# Side-chain changes in a minibinder for ecotin-like protein 1

The target is ecotin-like protein 1 from Leishmania infantum.

Target sequence: MSYCKIEAPYPTAEAGEKRIIFALDPKGDEAEQEQYMLQLIPGRVLEMSRNDAANHQTLGGSIEQHTVEGWGAKFFHVKLAKQAASTLMHVHDEDHSEKVRKFVAMPNPPLFPYRSRCPVVVYLPNDAELRYGIWCGGQQMQAVTE

Starting binder: QRLTVVVTDDANGGPREPMTLTIEEDPGASLADFLEEALARIEENPRFRDLAQVQILRDFARALRAAQ

Backbone model:
Amino acid sequence: MSYCKIEAPYPTAEAGEKRIIFALDPKGDEAEQEQYMLQLIPGRVLEMSRNDAANHQTLGGSIEQHTVEGWGAKFFHVKLAKQAASTLMHVHDEDHSEKVRKFVAMPNPPLFPYRSRCPVVVYLPNDAELRYGIWCGGQQMQAVTE
Amino acid sequence: QRLTVVVTDDANGGPREPMTLTIEEDPGASLADFLEEALARIEENPRFRDLAQVQILRDFARALRAAQ
């Protein structure tokens, strides 16, 4: 079989990584361009003390966006730290609270264009979890009337 | 390695119940093979098979196959 070799297909996940594929609900091309954004929210479910869980934590990381040649389809490659960062101090030796599990997200999860014509393809560490949100803006500017 | 395919429909307005399919990758199988396997399972589910998102996945699988 001879298919075009000038574009790399979606790569196989590397060792320690997995792929997630999902399709977005079509809203119509104009509405998608004007009113919608996709937010990717990678993170890990981490075990920590209840006292630590009351503090804000984040996981350092990045999302690299890659274009699949040809139709401008995209895939995303997530990197995530294994340890959370906390914005509050605690007394380590005095923490006897029981362990809980908490989803700890990447800070400032980025927004991307909402494009339903191609599925969202995300590569991330095996032990990571991908959450996502759909942001929908207002229609158009409205005059302040009186 | 694993491929996870997620199908969800927020257009129904009711409680969301996604369909999540995880497929163990076989040596030598292509992404199109795995997606076609997931689609076959989706086709068996009347709740999901008619969703617009599933048609996008069908078109994607067709494009992947043609590019091989």

All structures and all shifts in binding described here are computed predictions, unconfirmed by measurement.

## 1. Position 65

With methionine in place of the binder's Arg65, the variant is predicted to bind about as well as the start. Neither side chain, on the second helix, keeps contact with the target, which probably explains why the charge matters little. The start remains the working design.

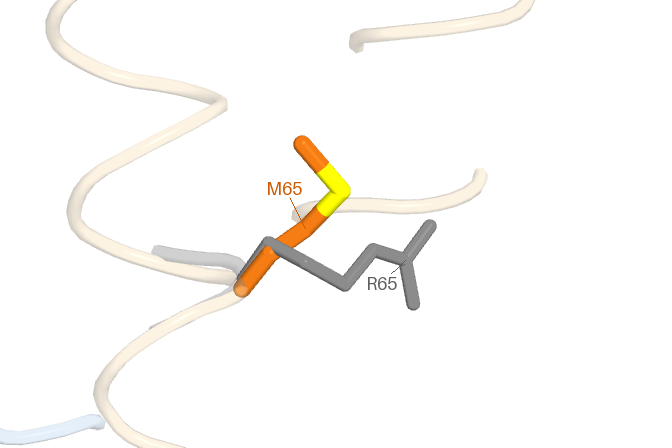
Methionine (orange) in place of Arg65 (gray), with no target residue (blue in other close-ups) near enough to draw. Each close-up shows one of several predicted models, with close polar atoms joined by dashes; the text follows the consensus of the predictions, so the two can differ.

## 2. Positions 48 and 55

Tyrosine in place of Phe48 and arginine in place of Gln55 leave the binder level in the prediction. Position 48 lies in a loop and position 55 in the second helix, and neither engages the target before or after. The changes are not kept.

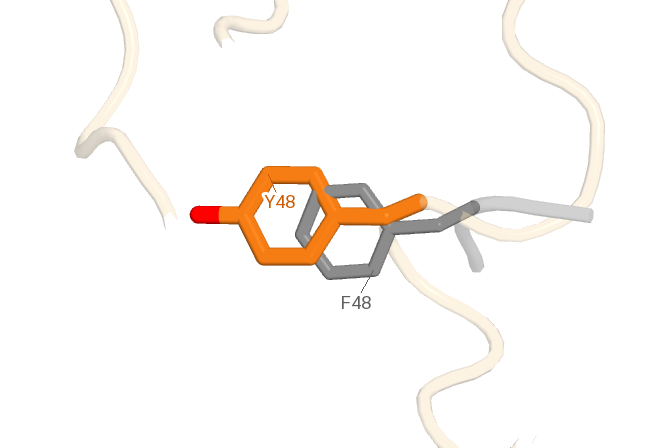
Tyrosine in place of Phe48, with no target residue in drawing range.

## 3. Position 1

Lysine in place of the binder's Gln1 comes out behind in the prediction and is dropped. Both residues hydrogen-bond to the backbone of target Ala13, so the contacts at this end of the chain do not explain the decline.

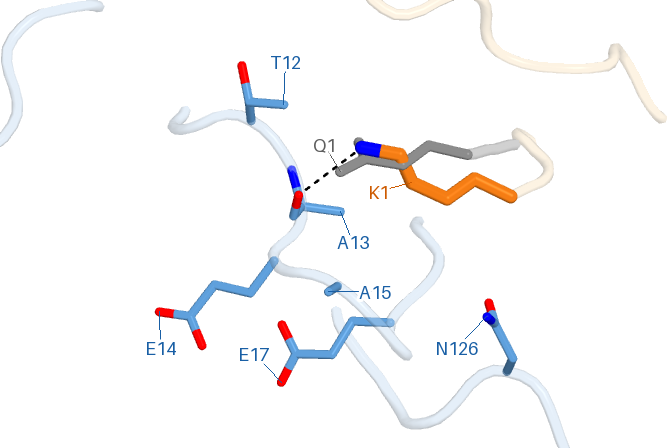
Lysine in place of Gln1, beside target Thr12, Ala13, Glu14, Ala15, Glu17 and Asn126.

## 4. Positions 56 and 66

Histidine in place of Ile56 and valine in place of Ala66, both in the binder's second helix, make little difference to predicted binding. Ile56 rests against target Ala23, Pro26, Ser116 and Pro119. Histidine trades Ala23 and Pro119 for target Tyr3 and Arg117 and hydrogen-bonds to the Ser116 backbone, while Val66 only grazes target Glu7.

The binder also shifts, and its first strand loses a backbone hydrogen bond to target Arg19 and packing against Ile21. Gains and losses may cancel, and the working design stands.

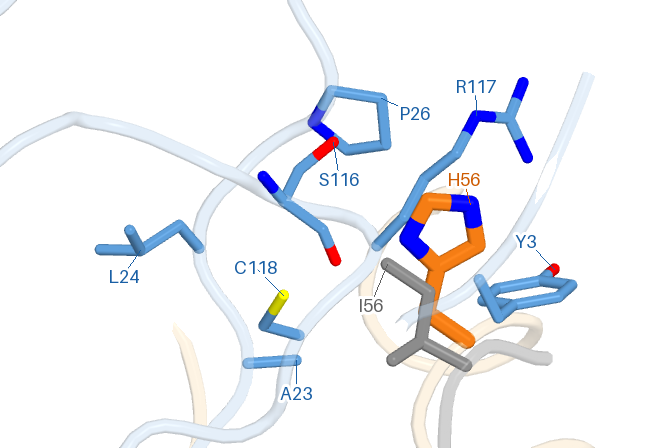
Histidine in place of Ile56, among target residues including Tyr3, Ala23, Pro26, Ser116 and Arg117.

## 5. Positions 11 and 53

A binder with lysine in place of Ala11 and tyrosine in place of Gln53 is far less likely to bind, by the model. In the working design, loop residue Ala11 just brushes target Asp25, and Gln53 of the second helix lies against target Ala23 and Asp25. The variant cannot be placed reliably, so its contacts are unknown. A bulky ring may fit poorly at position 53, but either change could be responsible, and both are discarded.

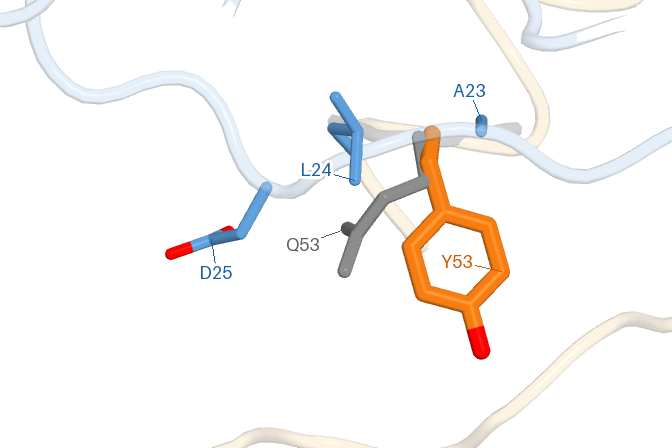
Tyrosine in place of Gln53, near target Ala23, Leu24 and Asp25.

## 6. Positions 31 and 53

With tyrosine in place of Leu31 and arginine in place of Gln53, the binder is predicted to bind worse. Leu31, in the first helix, offers a nonpolar surface to target Tyr10, while Gln53 meets target Ala23 and Asp25. Arginine might be expected to suit that aspartate, but the model finds no dependable arrangement, and its effect cannot be separated from that of the larger side chain at 31. Neither change is retained.

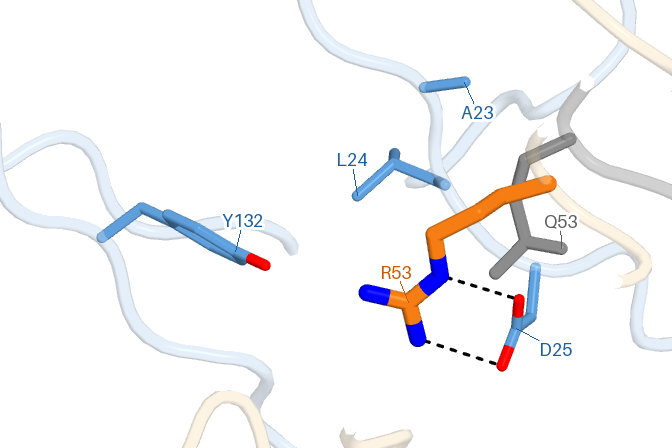
Arginine in place of Gln53, with target Ala23, Leu24, Asp25 and Tyr132.

## 7. Position 25

Tryptophan in place of the binder's Glu25 falls far behind in the prediction. This loop glutamate forms a salt bridge with target Arg19, which a large, neutral ring cannot reproduce. The variant's position on the target is uncertain, but the lost charge pair is a plausible cause, perhaps along with the added bulk. Glu25 stays.

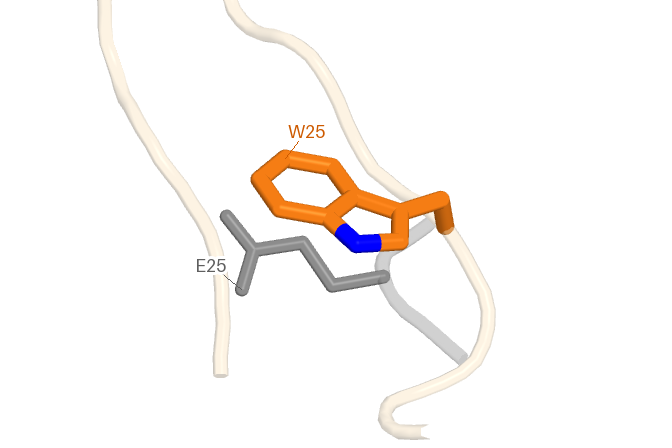
Tryptophan in place of Glu25, with the earlier binder overlaid on the new pose and no target residues drawn.

## 8. Positions 3 and 60

Glutamine in place of Leu3, together with leucine in place of Phe60, makes the binder much less likely to bind, by the model. Leu3 reaches from the first strand to target Arg19 and Ile21, and Phe60 from the second helix to target Tyr10, Pro119 and Val121. No trustworthy complex emerges for the variant. Making one side chain polar and the other smaller probably erodes nonpolar packing, though the share of each is unknown. Both changes are set aside.

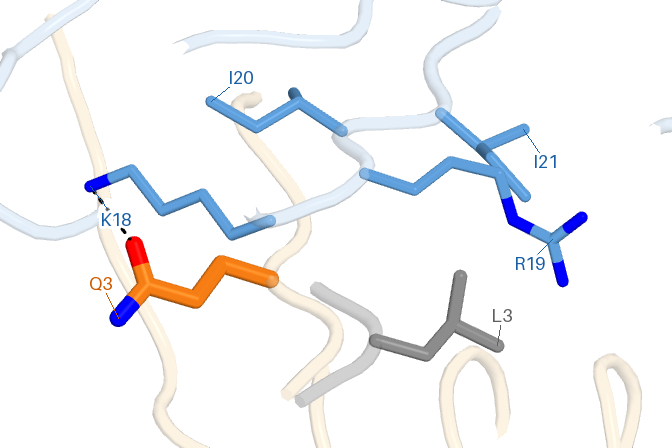
Glutamine in place of Leu3, alongside target Lys18, Arg19, Ile20 and Ile21.

## 9. Position 57

The variant with tyrosine in place of the binder's Leu57 is predicted to bind far worse. Leucine, on the second helix, fits against the small nonpolar side chains of target Ala23 and Pro119. A longer, rigid ring ending in a hydroxyl may be too large or too polar there, although no reliable structure is available to show it. The working design keeps leucine.

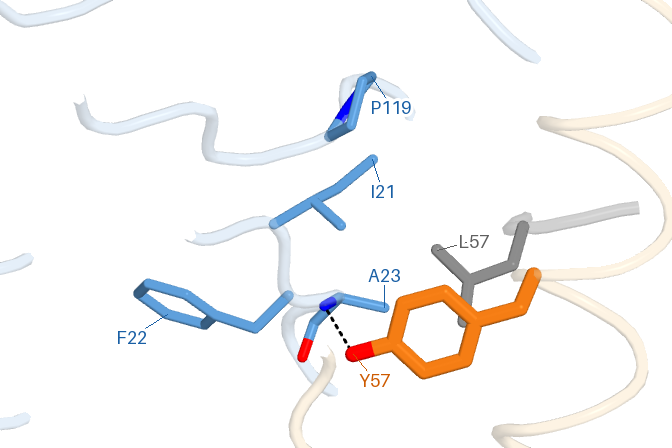
Tyrosine in place of Leu57, near target Ile21, Phe22, Ala23 and Pro119.

## 10. Positions 4 and 28

With glutamate in place of Thr4 and aspartate in place of Gly28, the binder comes out far ahead in the prediction. Thr4, in the first strand, makes backbone hydrogen bonds with target Arg19 and Ile21 and touches Ile20. Glutamate preserves all of this and also lies along target Lys18, forming a salt bridge with it.

Loop position 28 has no lasting target contact in either form, so Glu4 is the likelier contributor, although it is not tested alone. Both changes enter the working design.

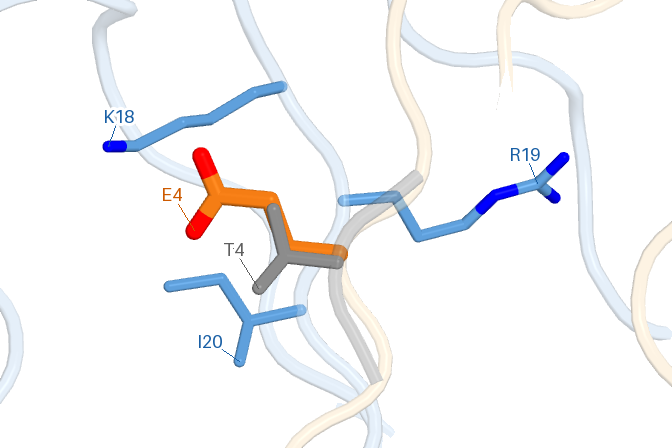
Glutamate in place of Thr4, beside target Lys18, Arg19 and Ile20.

## 11. Position 53

Lysine in place of Gln53 gives a binder predicted to bind better than the working design. It retains glutamine's packing against target Ala23 and Asp25, extends it to Leu24, and adds a salt bridge to Asp25. Elsewhere, binder Thr8 gains a hydrogen bond to target Tyr132.

A slender chain with a positive tip appears to suit this acidic spot. The earlier arginine variant also offered a positive charge, so its broader tip or the accompanying Tyr31 may have been the obstacle. Lys53 is carried forward.

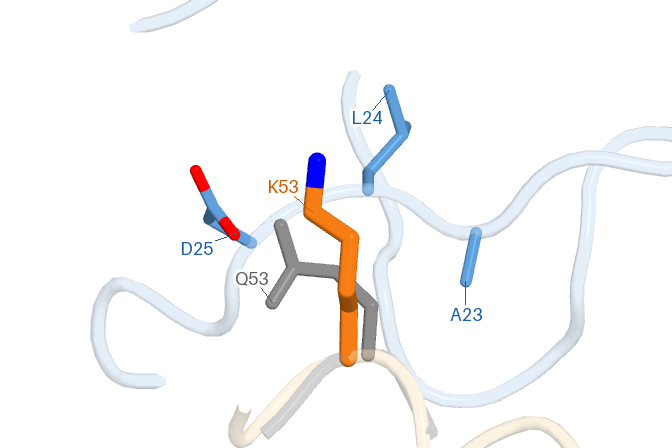
Lysine in place of Gln53, next to target Ala23, Leu24 and Asp25.

## 12. Positions 1 and 4

Asparagine in place of Gln1 and glutamine in place of Glu4 leave the binder roughly even in the prediction. Gln1 by now only skims the target, whereas Asn1 touches target Ala13 and hydrogen-bonds to its backbone. Gln4 keeps the strand pairing and still lies along target Lys18, but exchanges the salt bridge for a hydrogen bond and loses contact with target Ile20.

A long, neutral polar side chain may therefore suffice at position 4, unless Asn1 is masking a loss. The working design is unchanged.

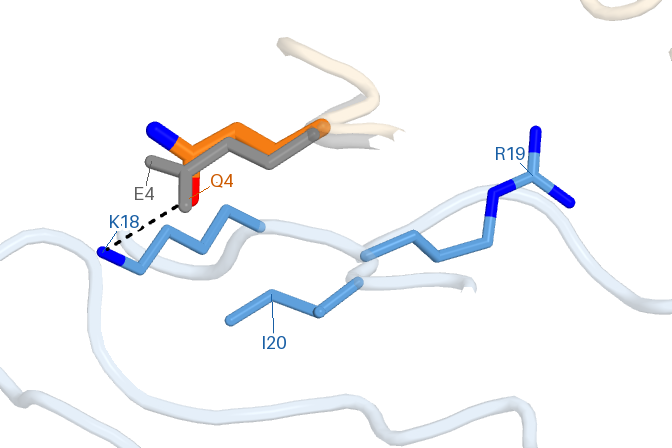
Glutamine in place of Glu4, with target Lys18, Arg19 and Ile20.

## 13. Positions 1 and 17

Glycine in place of Gln1 and aspartate in place of Glu17 make the binder more likely to bind, by the model. Gln1 has only glancing contact with the target's Ala13, Glu14, Ala15 and Glu17, and glycine holds none steadily. The binder's own position 17, in a loop, has no persistent target contact before or after. The contacts leave the gain unexplained, and neither change can be credited alone. Both join the working design.

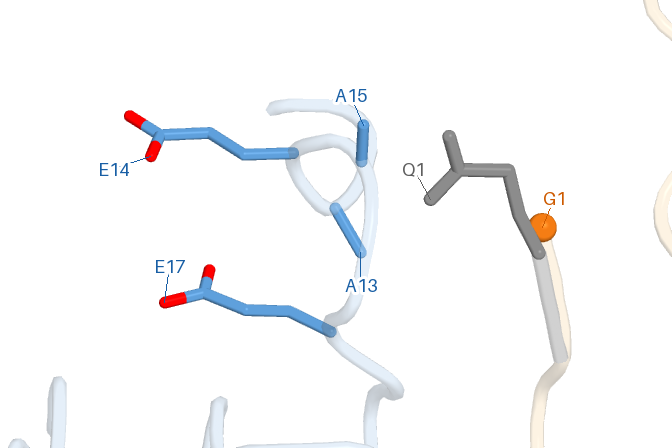
Glycine in place of Gln1, near target Ala13, Glu14, Ala15 and Glu17.

## 14. Positions 4 and 34

With aspartate in place of Glu4 and leucine in place of Phe34, the binder comes out behind in the prediction. Asp4 keeps the charge and the backbone hydrogen bonds, but loses the salt bridge to target Lys18 and the packing against Lys18 and Ile20. Position 34, in the first helix, scarcely meets target Arg19 with either side chain.

Aspartate is one methylene shorter than glutamate or glutamine, which suggests that reach matters at position 4, although Leu34 may also contribute. Neither change is adopted.

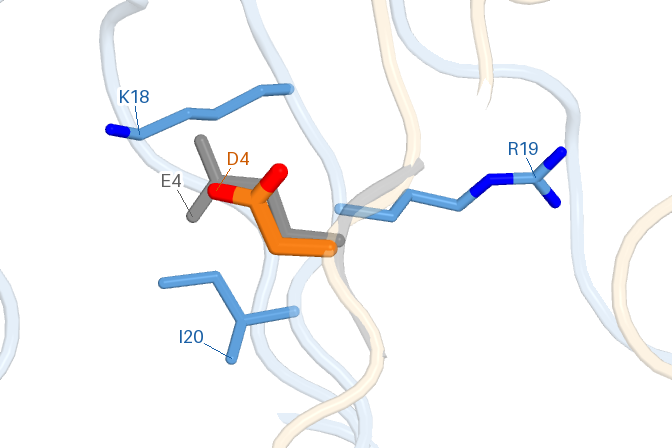
Aspartate in place of Glu4, beside target Lys18, Arg19 and Ile20.

## The resulting design and the target's preferences

Variant 13 is the best overall and is predicted to bind far better than the start. It carries Gly1, Glu4, Asp17, Asp28 and Lys53.

Final binder: GRLEVVVTDDANGGPRDPMTLTIEEDPDASLADFLEEALARIEENPRFRDLAKVQILRDFARALRAAQ

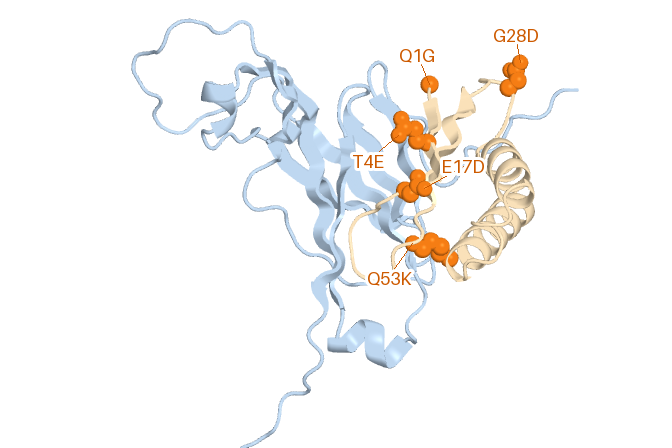
The whole final complex, with the target pale blue, the binder pale orange and the side chains that differ from the start as orange spheres.

The predictions favor a binder strand whose positions 2, 4 and 6 pair through the backbone with target Arg19 and Ile21. Nonpolar side chains support it: binder Leu3 against target Arg19 and Ile21, binder Ile56 and Leu57 against target Ala23 and Pro119, and binder Leu31, Phe60 and Leu64 around target Tyr10. Histidine appears tolerated at 56, with a shifted pose.

They also favor complementary charges with enough reach: binder Glu4 for target Lys18, binder Glu25 for target Arg19, and binder Lys53 for target Asp25. Glutamine may also serve at position 4.

In the binder, the predictions argue against lysine at 1, tryptophan at 25 and tyrosine at 57, each tested alone. Paired changes give less certain grounds to avoid a polar residue at 3, a short side chain at 4, a smaller one at 60, and tyrosine at 31 or 53.